# Designing a minibinder for a Nonlabens PrcB family protein

The target is a protease complex subunit PrcB family protein from Nonlabens sp., or possibly one domain of it.

Target sequence: MNIVKEKSMIIDTEEKLKEFYTVLNATRSPGFETPKVDFTTQSVIVVAMGQKNTGGYSVSSPRYNLEQHTYEFYYIKPLPNALVTMSMTTPGIVILANQPAQHISIRVSEK

Starting binder sequence: NNSSSEEFVEVIVIARDKNGTLIALFPLTVSKSLSDRDRVKAAQLQLAAMGIDGVEEENIEVEVKEN

Predicted starting complex, target first:
Amino acid sequence: MNIVKEKSMIIDTEEKLKEFYTVLNATRSPGFETPKVDFTTQSVIVVAMGQKNTGGYSVSSPRYNLEQHTYEFYYIKPLPNALVTMSMTTPGIVILANQPAQHISIRVSEK
Amino acid sequence: NNSSSEEFVEVIVIARDKNGTLIALFPLTVSKSLSDRDRVKAAQLQLAAMGIDGVEEENIEVEVKEN
């Protein structure tokens, strides 16, 4: 996903979504169009692991913690004996949440 | 009601170009509460994150994986 530093964020405005697509489009031709999102009812969650030297990394499917209003993720690493590609990757996940950003938070384990 | 726990389902994204040629076929986790139209938006976001371009919204199908 062209995000070389580990970070997580909740995109809560069209401007932030366009900034995210600017990063995605930095290595593309033609660039992706930004989808229309209603940020009064929805938000976009981005969890980026940063740049890795191999494949085999990913972010878990989200779990929702109702009491804390928190989307929970964990990192998945290749097993020690796994066969992986030996190329640079930028693993991560993007989630369209059916809640506005001010009602939720993110937790990521195993940084 | 809508304040309950947000549940997720695995869906299959089928993305084609304007000529009908398959570009991508992959599983995607989406909120169960998303409408079909919003599931397509989620697929667009994921395709962009994967660096897969050339896919218009109308050429994306999202099917629930029930089996």
């Amino acid at each position: 996903m062209n995000i070389v530093k580990e970070k997580s964020m909740i995109i809560d405005t069209e401007e932030k979504l366009k900034e995210f697509y600017t990063v995605l489009n930095a290595t593309r031709s033609p660039g992706f169009e930004t989808p229309k999102v209603d940020f009064t009812t929805q938000s976009v969650i981005v969890v980026a692991m940063g740049q890795k030297n191999t494949g085999g990394y990913s972010v878990s499917s989200p779990r929702y913690n109702l009491e804390q209003h928190t989307y929970e993720f964990y990192y998945i690493k290749p097993l020690p004996n796994a066969l992986v590609t030996m190329s640079m990757t930028t693993p991560g996940i993007v989630i369209l949440a059916n809640q506005p950003a001010q009602h939720i938070s993110i937790r990521v384990s195993e940084k | 009601n809508n304040s309950s726990s947000e549940e997720f389902v695995e869906v299959i994204v089928i993305a084609r170009d304007k000529n009908g040629t398959l570009i991508a076929l992959f599983p995607l986790t989406v909120s169960k509460s998303l409408s079909d139209r919003d599931r397509v938006k989620a697929a667009q976001l994921q395709l962009a994150a994967m660096g897969i371009d050339g896919v218009e919204e109308e050429n994306i199908e999202v099917e629930v994986k029930e089996n």

All structures and binding changes here are a model's predictions for each variant, not measurements.

## 1. D38->E

What happens when D38, in the binder's helix, grows by one carbon to glutamate?

The mutation is predicted to be severely damaging. D38 hydrogen-bonds to target Q42, whereas the E38 candidate has no reliable docked position. Since the charge is unchanged, the extra reach probably spoils the geometry of that bond. The starting design remains the baseline, the best design so far.

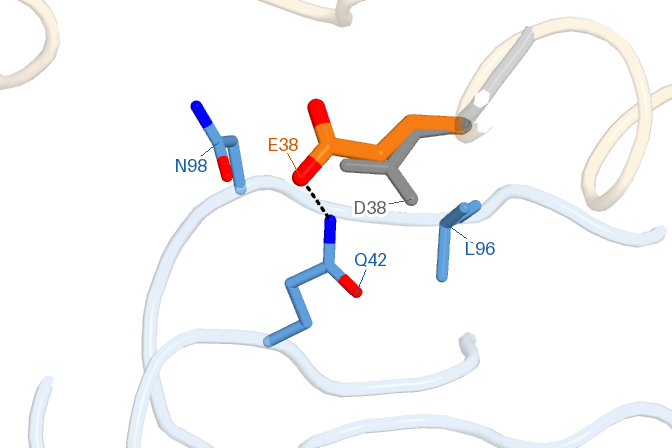
Binder D38->E beside target Q42, L96 and N98, with the old side chain in gray, the new one in orange and target residues in blue. Only one of the repeated predictions is pictured each time, with dashes for its possible hydrogen bonds; a bond that most other predictions lack is treated as absent in the text.

## 2. S33->I and L34->V

How does the binder fare with S33->I and L34->V in the loop before its helix?

This candidate comes out far behind in the prediction and is dropped. S33 hydrogen-bonds to target N98 through both side chain and backbone, while L34 rests against target L96 and N98. Isoleucine lacks serine's hydroxyl and valine is shorter than leucine, so either could explain why the model cannot place the binder confidently.

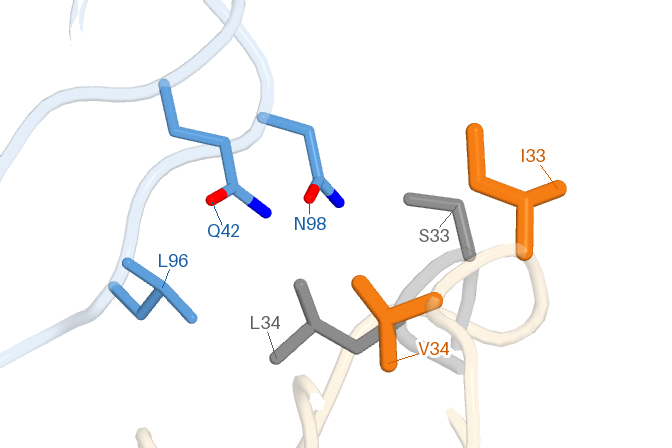
Binder S33->I and L34->V near target Q42, L96 and N98.

## 3. S5->E and L45->Q

What follows from S5->E near the binder's N-terminus together with L45->Q in its helix?

The calculation strongly disfavors the pair, and the baseline stands. S5 only grazes target Y64 and L66, but L45 nestles among target Y21, P35, V44, V94 and L96. A polar amide in that hydrophobic pocket is the likelier reason that no convincing complex emerges, although S5->E may contribute.

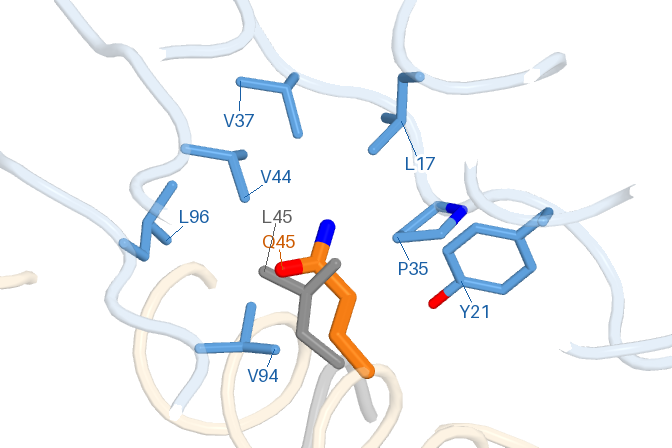
Binder L45->Q, overlaid on the baseline pose, among target Y21, P35, V44, V94 and L96.

## 4. Q44->R and L45->Q

What if L45->Q is paired instead with Q44->R, its neighbor in the binder's helix?

Binding is again predicted to weaken sharply, so neither mutation is kept. Q44 merely brushes target Y21 and P35, and the candidate's placement is too uncertain to show what arginine does there. Two setbacks sharing L45->Q point toward the loss of leucine's nonpolar packing, though neither isolates it.

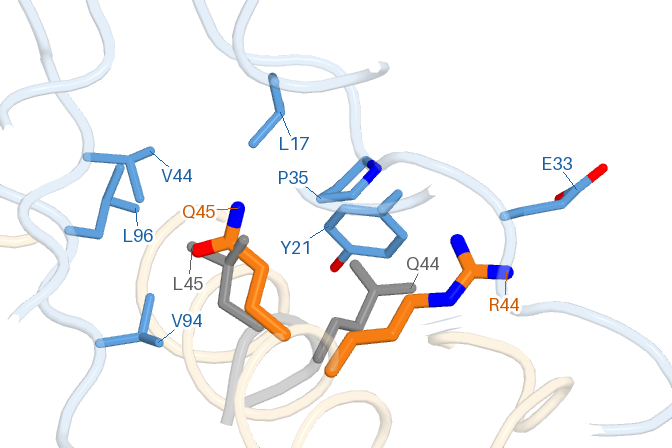
Binder Q44->R and L45->Q, overlaid on the baseline pose, near target Y21, E33, P35 and V94.

## 5. F8->L

How does replacing F8 with leucine in the binder's first strand affect the design?

The mutation is predicted to be advantageous, and this candidate becomes the baseline. F8 lies against target P62 and Y71, while L8 keeps both and adds R63 and Y64. The smaller, branched side chain may settle into this patch more easily than a rigid ring.

Other contacts shift too. Binder E6 gains packing with target Q99, and binder K41 with L96. Binder T29 moves its packing from target S61 to P62, and binder L45 loses touch with V94. Binder E56 also no longer sits close to the like-charged target E33.

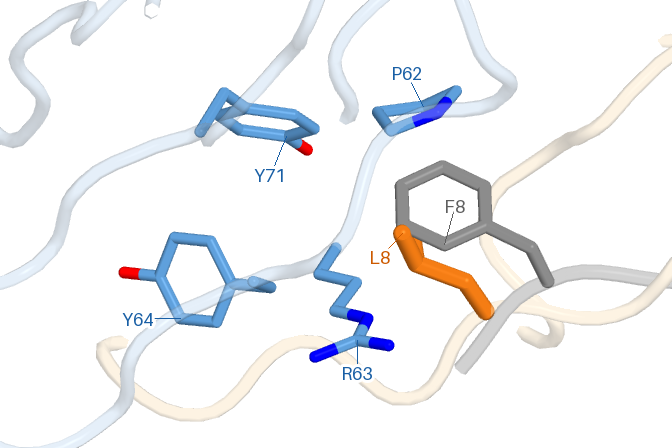
Binder F8->L beside target P62, R63, Y64 and Y71.

## 6. Q46->R and A48->V

What is the effect of combining Q46->R and A48->V in the binder's helix?

The candidate falls far behind the baseline in the prediction and is set aside. Q46 hydrogen-bonds to the backbone of target V94, and the methyl of A48 fits against target Y21 and F32. Arginine may be too long to keep that bond, or valine may crowd the rings. With no dependable pose, the two explanations stay open.

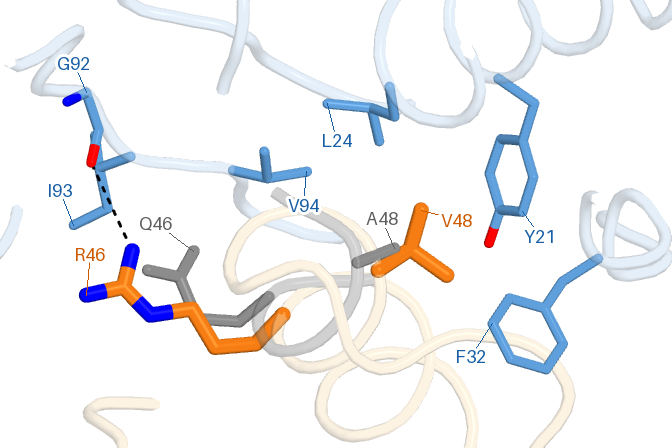
Binder Q46->R and A48->V near target Y21, L24, F32 and V94.

## 7. L8->Y and D38->M

How does the design respond to L8->Y in the binder's first strand and D38->M in its helix?

Together they are predicted to be highly damaging, so L8 and D38 stay. The model no longer settles on a binding arrangement. Tyrosine may fit less well than leucine against target P62, R63, Y64 and Y71, and methionine cannot reproduce aspartate's hydrogen bond to target Q42. Position 38 is the stronger suspect, since the design docks with a ring at position 8 but not with even a mild change to D38.

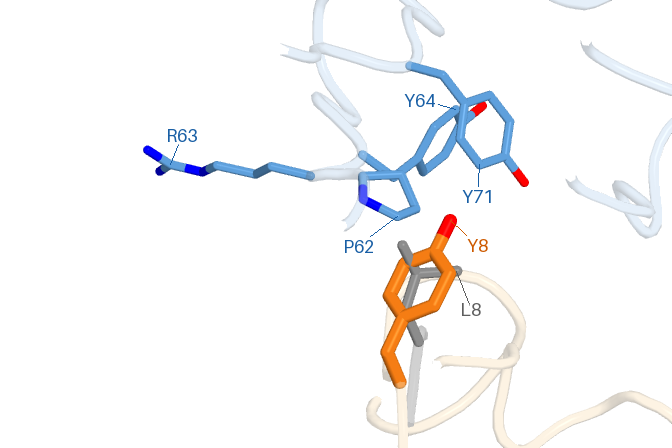
Binder L8->Y beside target P62, R63, Y64 and Y71.

## 8. A48->R

What does A48->R do on its own in the binder's helix?

It is heavily disfavored by the calculation and is discarded. Alanine sits against target Y21 and F32, and this single change removes any confident docking. Arginine can interact well with aromatic rings, but here there probably is not room. Crowding would also fit the result for the candidate carrying A48->V.

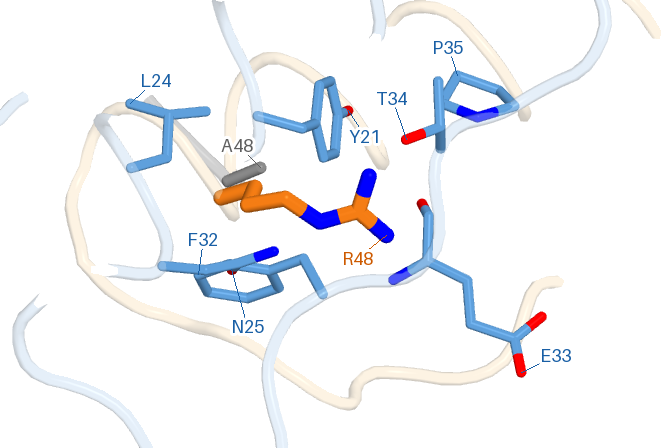
Binder A48->R, overlaid on the baseline pose, near target Y21, L24, F32 and E33.

## 9. L45->F and Q46->M

What comes of the adjacent mutations L45->F and Q46->M in the binder's helix?

The prediction is for much weaker binding, leaving the baseline unchanged. L45 contacts target Y21, P35, V44 and L96, and phenylalanine may overfill that space despite being hydrophobic. Methionine meanwhile lacks the amide with which Q46 bonds to the target V94 backbone. Either could account for the candidate's uncertain placement.

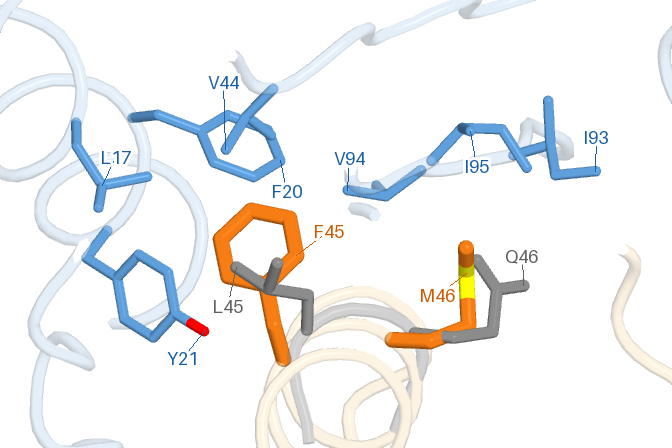
Binder L45->F and Q46->M, overlaid on the baseline pose, near target L17, Y21, V44 and V94.

## 10. E6->M and L45->M

How does methionine perform at both E6, in the binder's N-terminal loop, and L45, in its helix?

The pair comes out far behind in the prediction and is not retained. E6 lies against target Y64 and Q99 and hydrogen-bonds to Y71 and the N98 backbone, bonds that methionine is poorly equipped to make. At position 45, a flexible, unbranched chain may fill the pocket less snugly than leucine. No trustworthy pose is available to separate these effects.

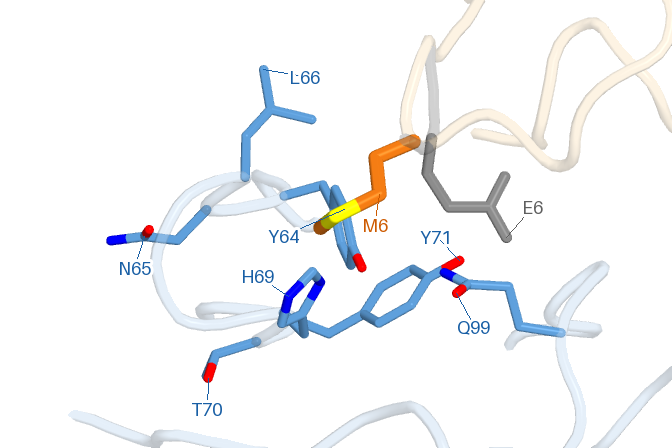
Binder E6->M, overlaid on the baseline pose, near target Y64, Y71 and Q99.

## 11. Q46->N and A49->E

What results from Q46->N and A49->E, a turn apart in the binder's helix?

This combination is predicted to be very damaging, and the baseline holds. Asparagine keeps the amide of Q46 but may not reach the target V94 backbone. A49 touches target M1 and V94 and shares a backbone-to-backbone hydrogen bond with M1, so glutamate would bring bulk and charge into a close, nonpolar contact. Either might explain the absence of a well-defined complex.

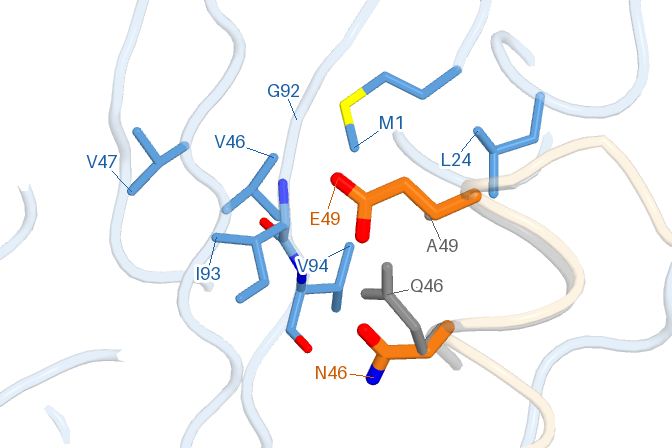
Binder Q46->N and A49->E, overlaid on the baseline pose, near target M1, L24, I93 and V94.

## 12. N1->Y and E6->T

How do N1->Y and E6->T, both in the binder's N-terminal loop, change the picture?

They are predicted to weaken binding greatly and are left behind. N1 has no consistent contact with the target, so suspicion for the unresolved docking falls mainly on position 6. Threonine can form hydrogen bonds, but it is uncharged and probably too short to reach target Y71 as glutamate does.

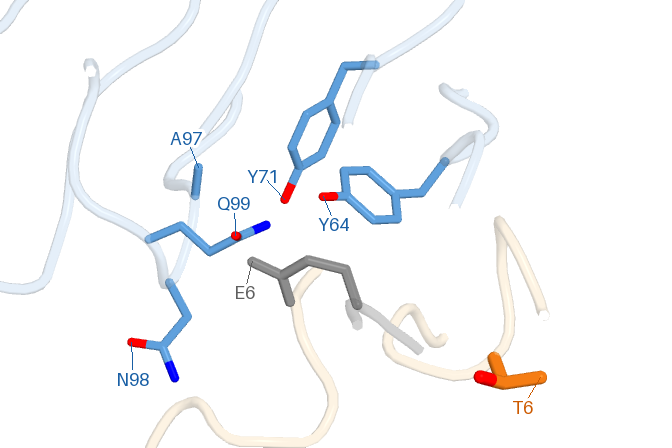
Binder E6->T, overlaid on the baseline pose, near target Y64, Y71, N98 and Q99.

## 13. D38->H and A49->I

Where do D38->H and A49->I, at opposite ends of the binder's helix, leave the design?

The calculation disfavors this candidate by a wide margin, so it is dropped. It yields no credible bound structure. Histidine may miss the hydrogen bond that D38 makes to target Q42, while isoleucine could push target M1 and V94 away from the helix. Both readings agree with earlier candidates at these positions, but neither is isolated here.

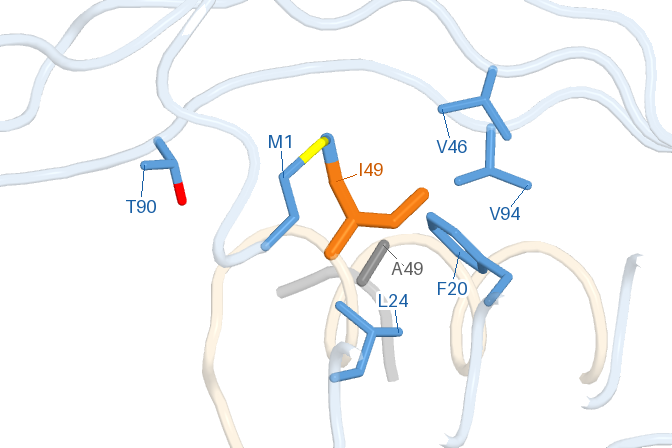
Binder A49->I near target M1, F20, L24 and V94.

## 14. L28->Q

What happens when L28, in the binder's second strand, becomes glutamine?

The mutation is predicted to be severely damaging, and leucine stays. L28 makes only glancing contact with target V94, so the contacts do not explain why confidence in the complex collapses. One possibility is that this leucine supports the binder's own hydrophobic core.

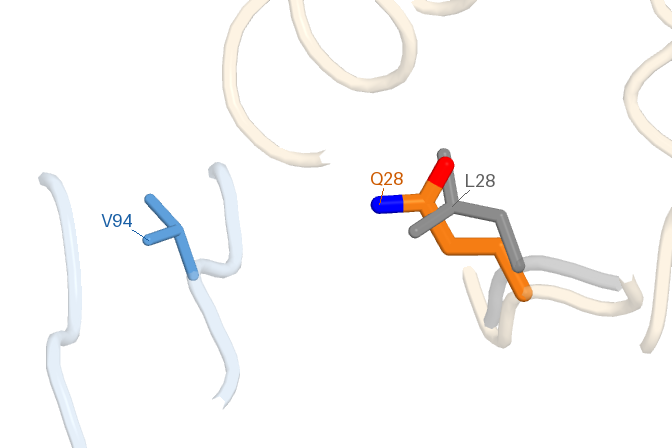
Binder L28->Q near target V94.

## 15. L34->F and Q44->L

How does the binder do with L34->F in the loop before its helix and Q44->L within the helix?

The pair is favored by the calculation and forms the new baseline. F34 rests on target L96 and N98, as leucine did, and L44 only skims target Y21, as glutamine did. Binder S31 gains contact with target N98, while binder E6 loses its packing on Q99 and binder D53 its packing on F32. The broader ring may cover L96 better, or leucine may stabilize the helix, but neither mutation can take the credit alone.

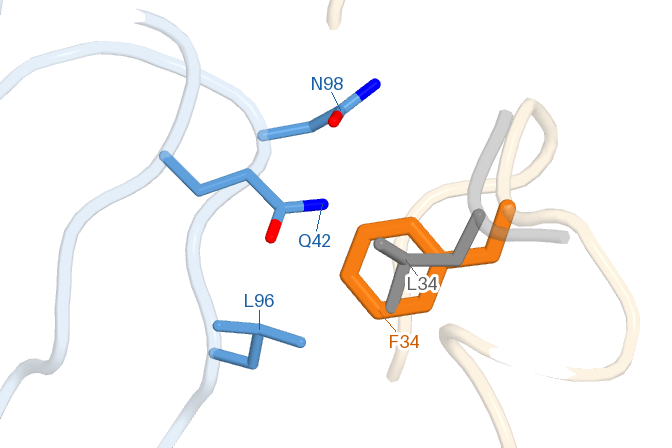
Binder L34->F beside target Q42, L96 and N98.

## 16. R16->K and A24->D

What is the effect of R16->K in the binder's first strand with A24->D in its second?

This candidate comes out ahead in the prediction, and both mutations are kept. Neither position touches the target consistently, before or after, and the only contact change is that binder D53 stops packing against target R28. The contacts do not explain the gain, which may arise indirectly from the binder's fold or its more negative charge.

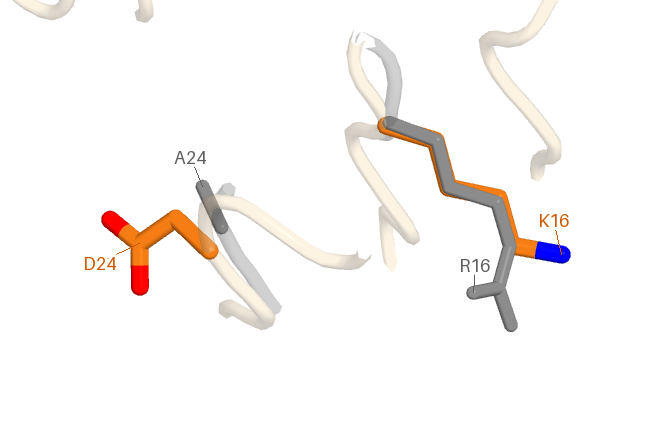
Binder R16->K and A24->D, with no target residue close enough to be drawn.

## What this target wants from a binder

The best design carries F8->L, R16->K, A24->D, L34->F and Q44->L. It comes out far ahead of the start in the prediction, with a confidently modelled interface.

Final binder sequence: NNSSSEELVEVIVIAKDKNGTLIDLFPLTVSKSFSDRDRVKAALLQLAAMGIDGVEEENIEVEVKEN

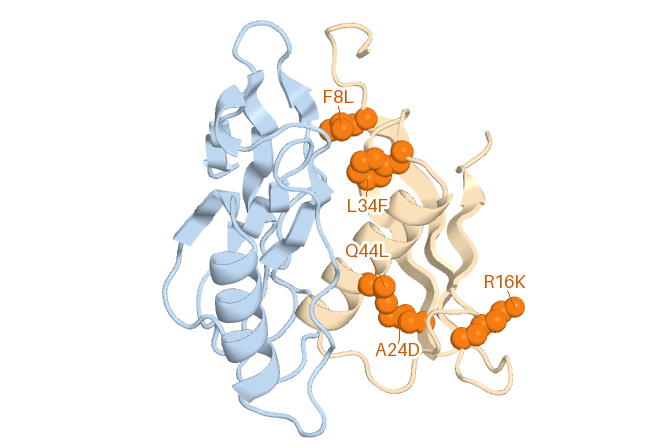
The final complex, with the target in pale blue, the binder in pale orange and side chains that differ from the start as orange spheres.

The predictions favor a closely fitted binder helix. It places L45 in the hydrophobic pocket of target Y21, P35, V44, V94 and L96, with small side chains nearby: binder A42 against target L96, A48 against Y21 and F32, and A49 against M1 and V94. Beyond the helix, they favor leucine over phenylalanine at binder position 8, beside target P62 through Y64 and Y71. A large hydrophobic residue appears to suit binder position 34, over target L96.

Around this packing, the predictions favor polar side chains of the right length. Binder D38 hydrogen-bonds to target Q42, Q46 to the V94 backbone, E6 to Y71 and S33 to N98. The final model also has hydrogen bonds from binder T29 to target S61 and from binder K41 to the target K36 backbone, plus a salt bridge between binder D53 and target R28, though no candidate mutates these three binder positions.

The calculations argue against enlarging binder A48 or A49, replacing L45, making L28 polar, or altering the hydrogen-bonding side chains at 6, 33, 38 and 46. The evidence is most direct for D38->E, L28->Q and A48->R, each tried alone, while the other cautions are inferred from paired mutations.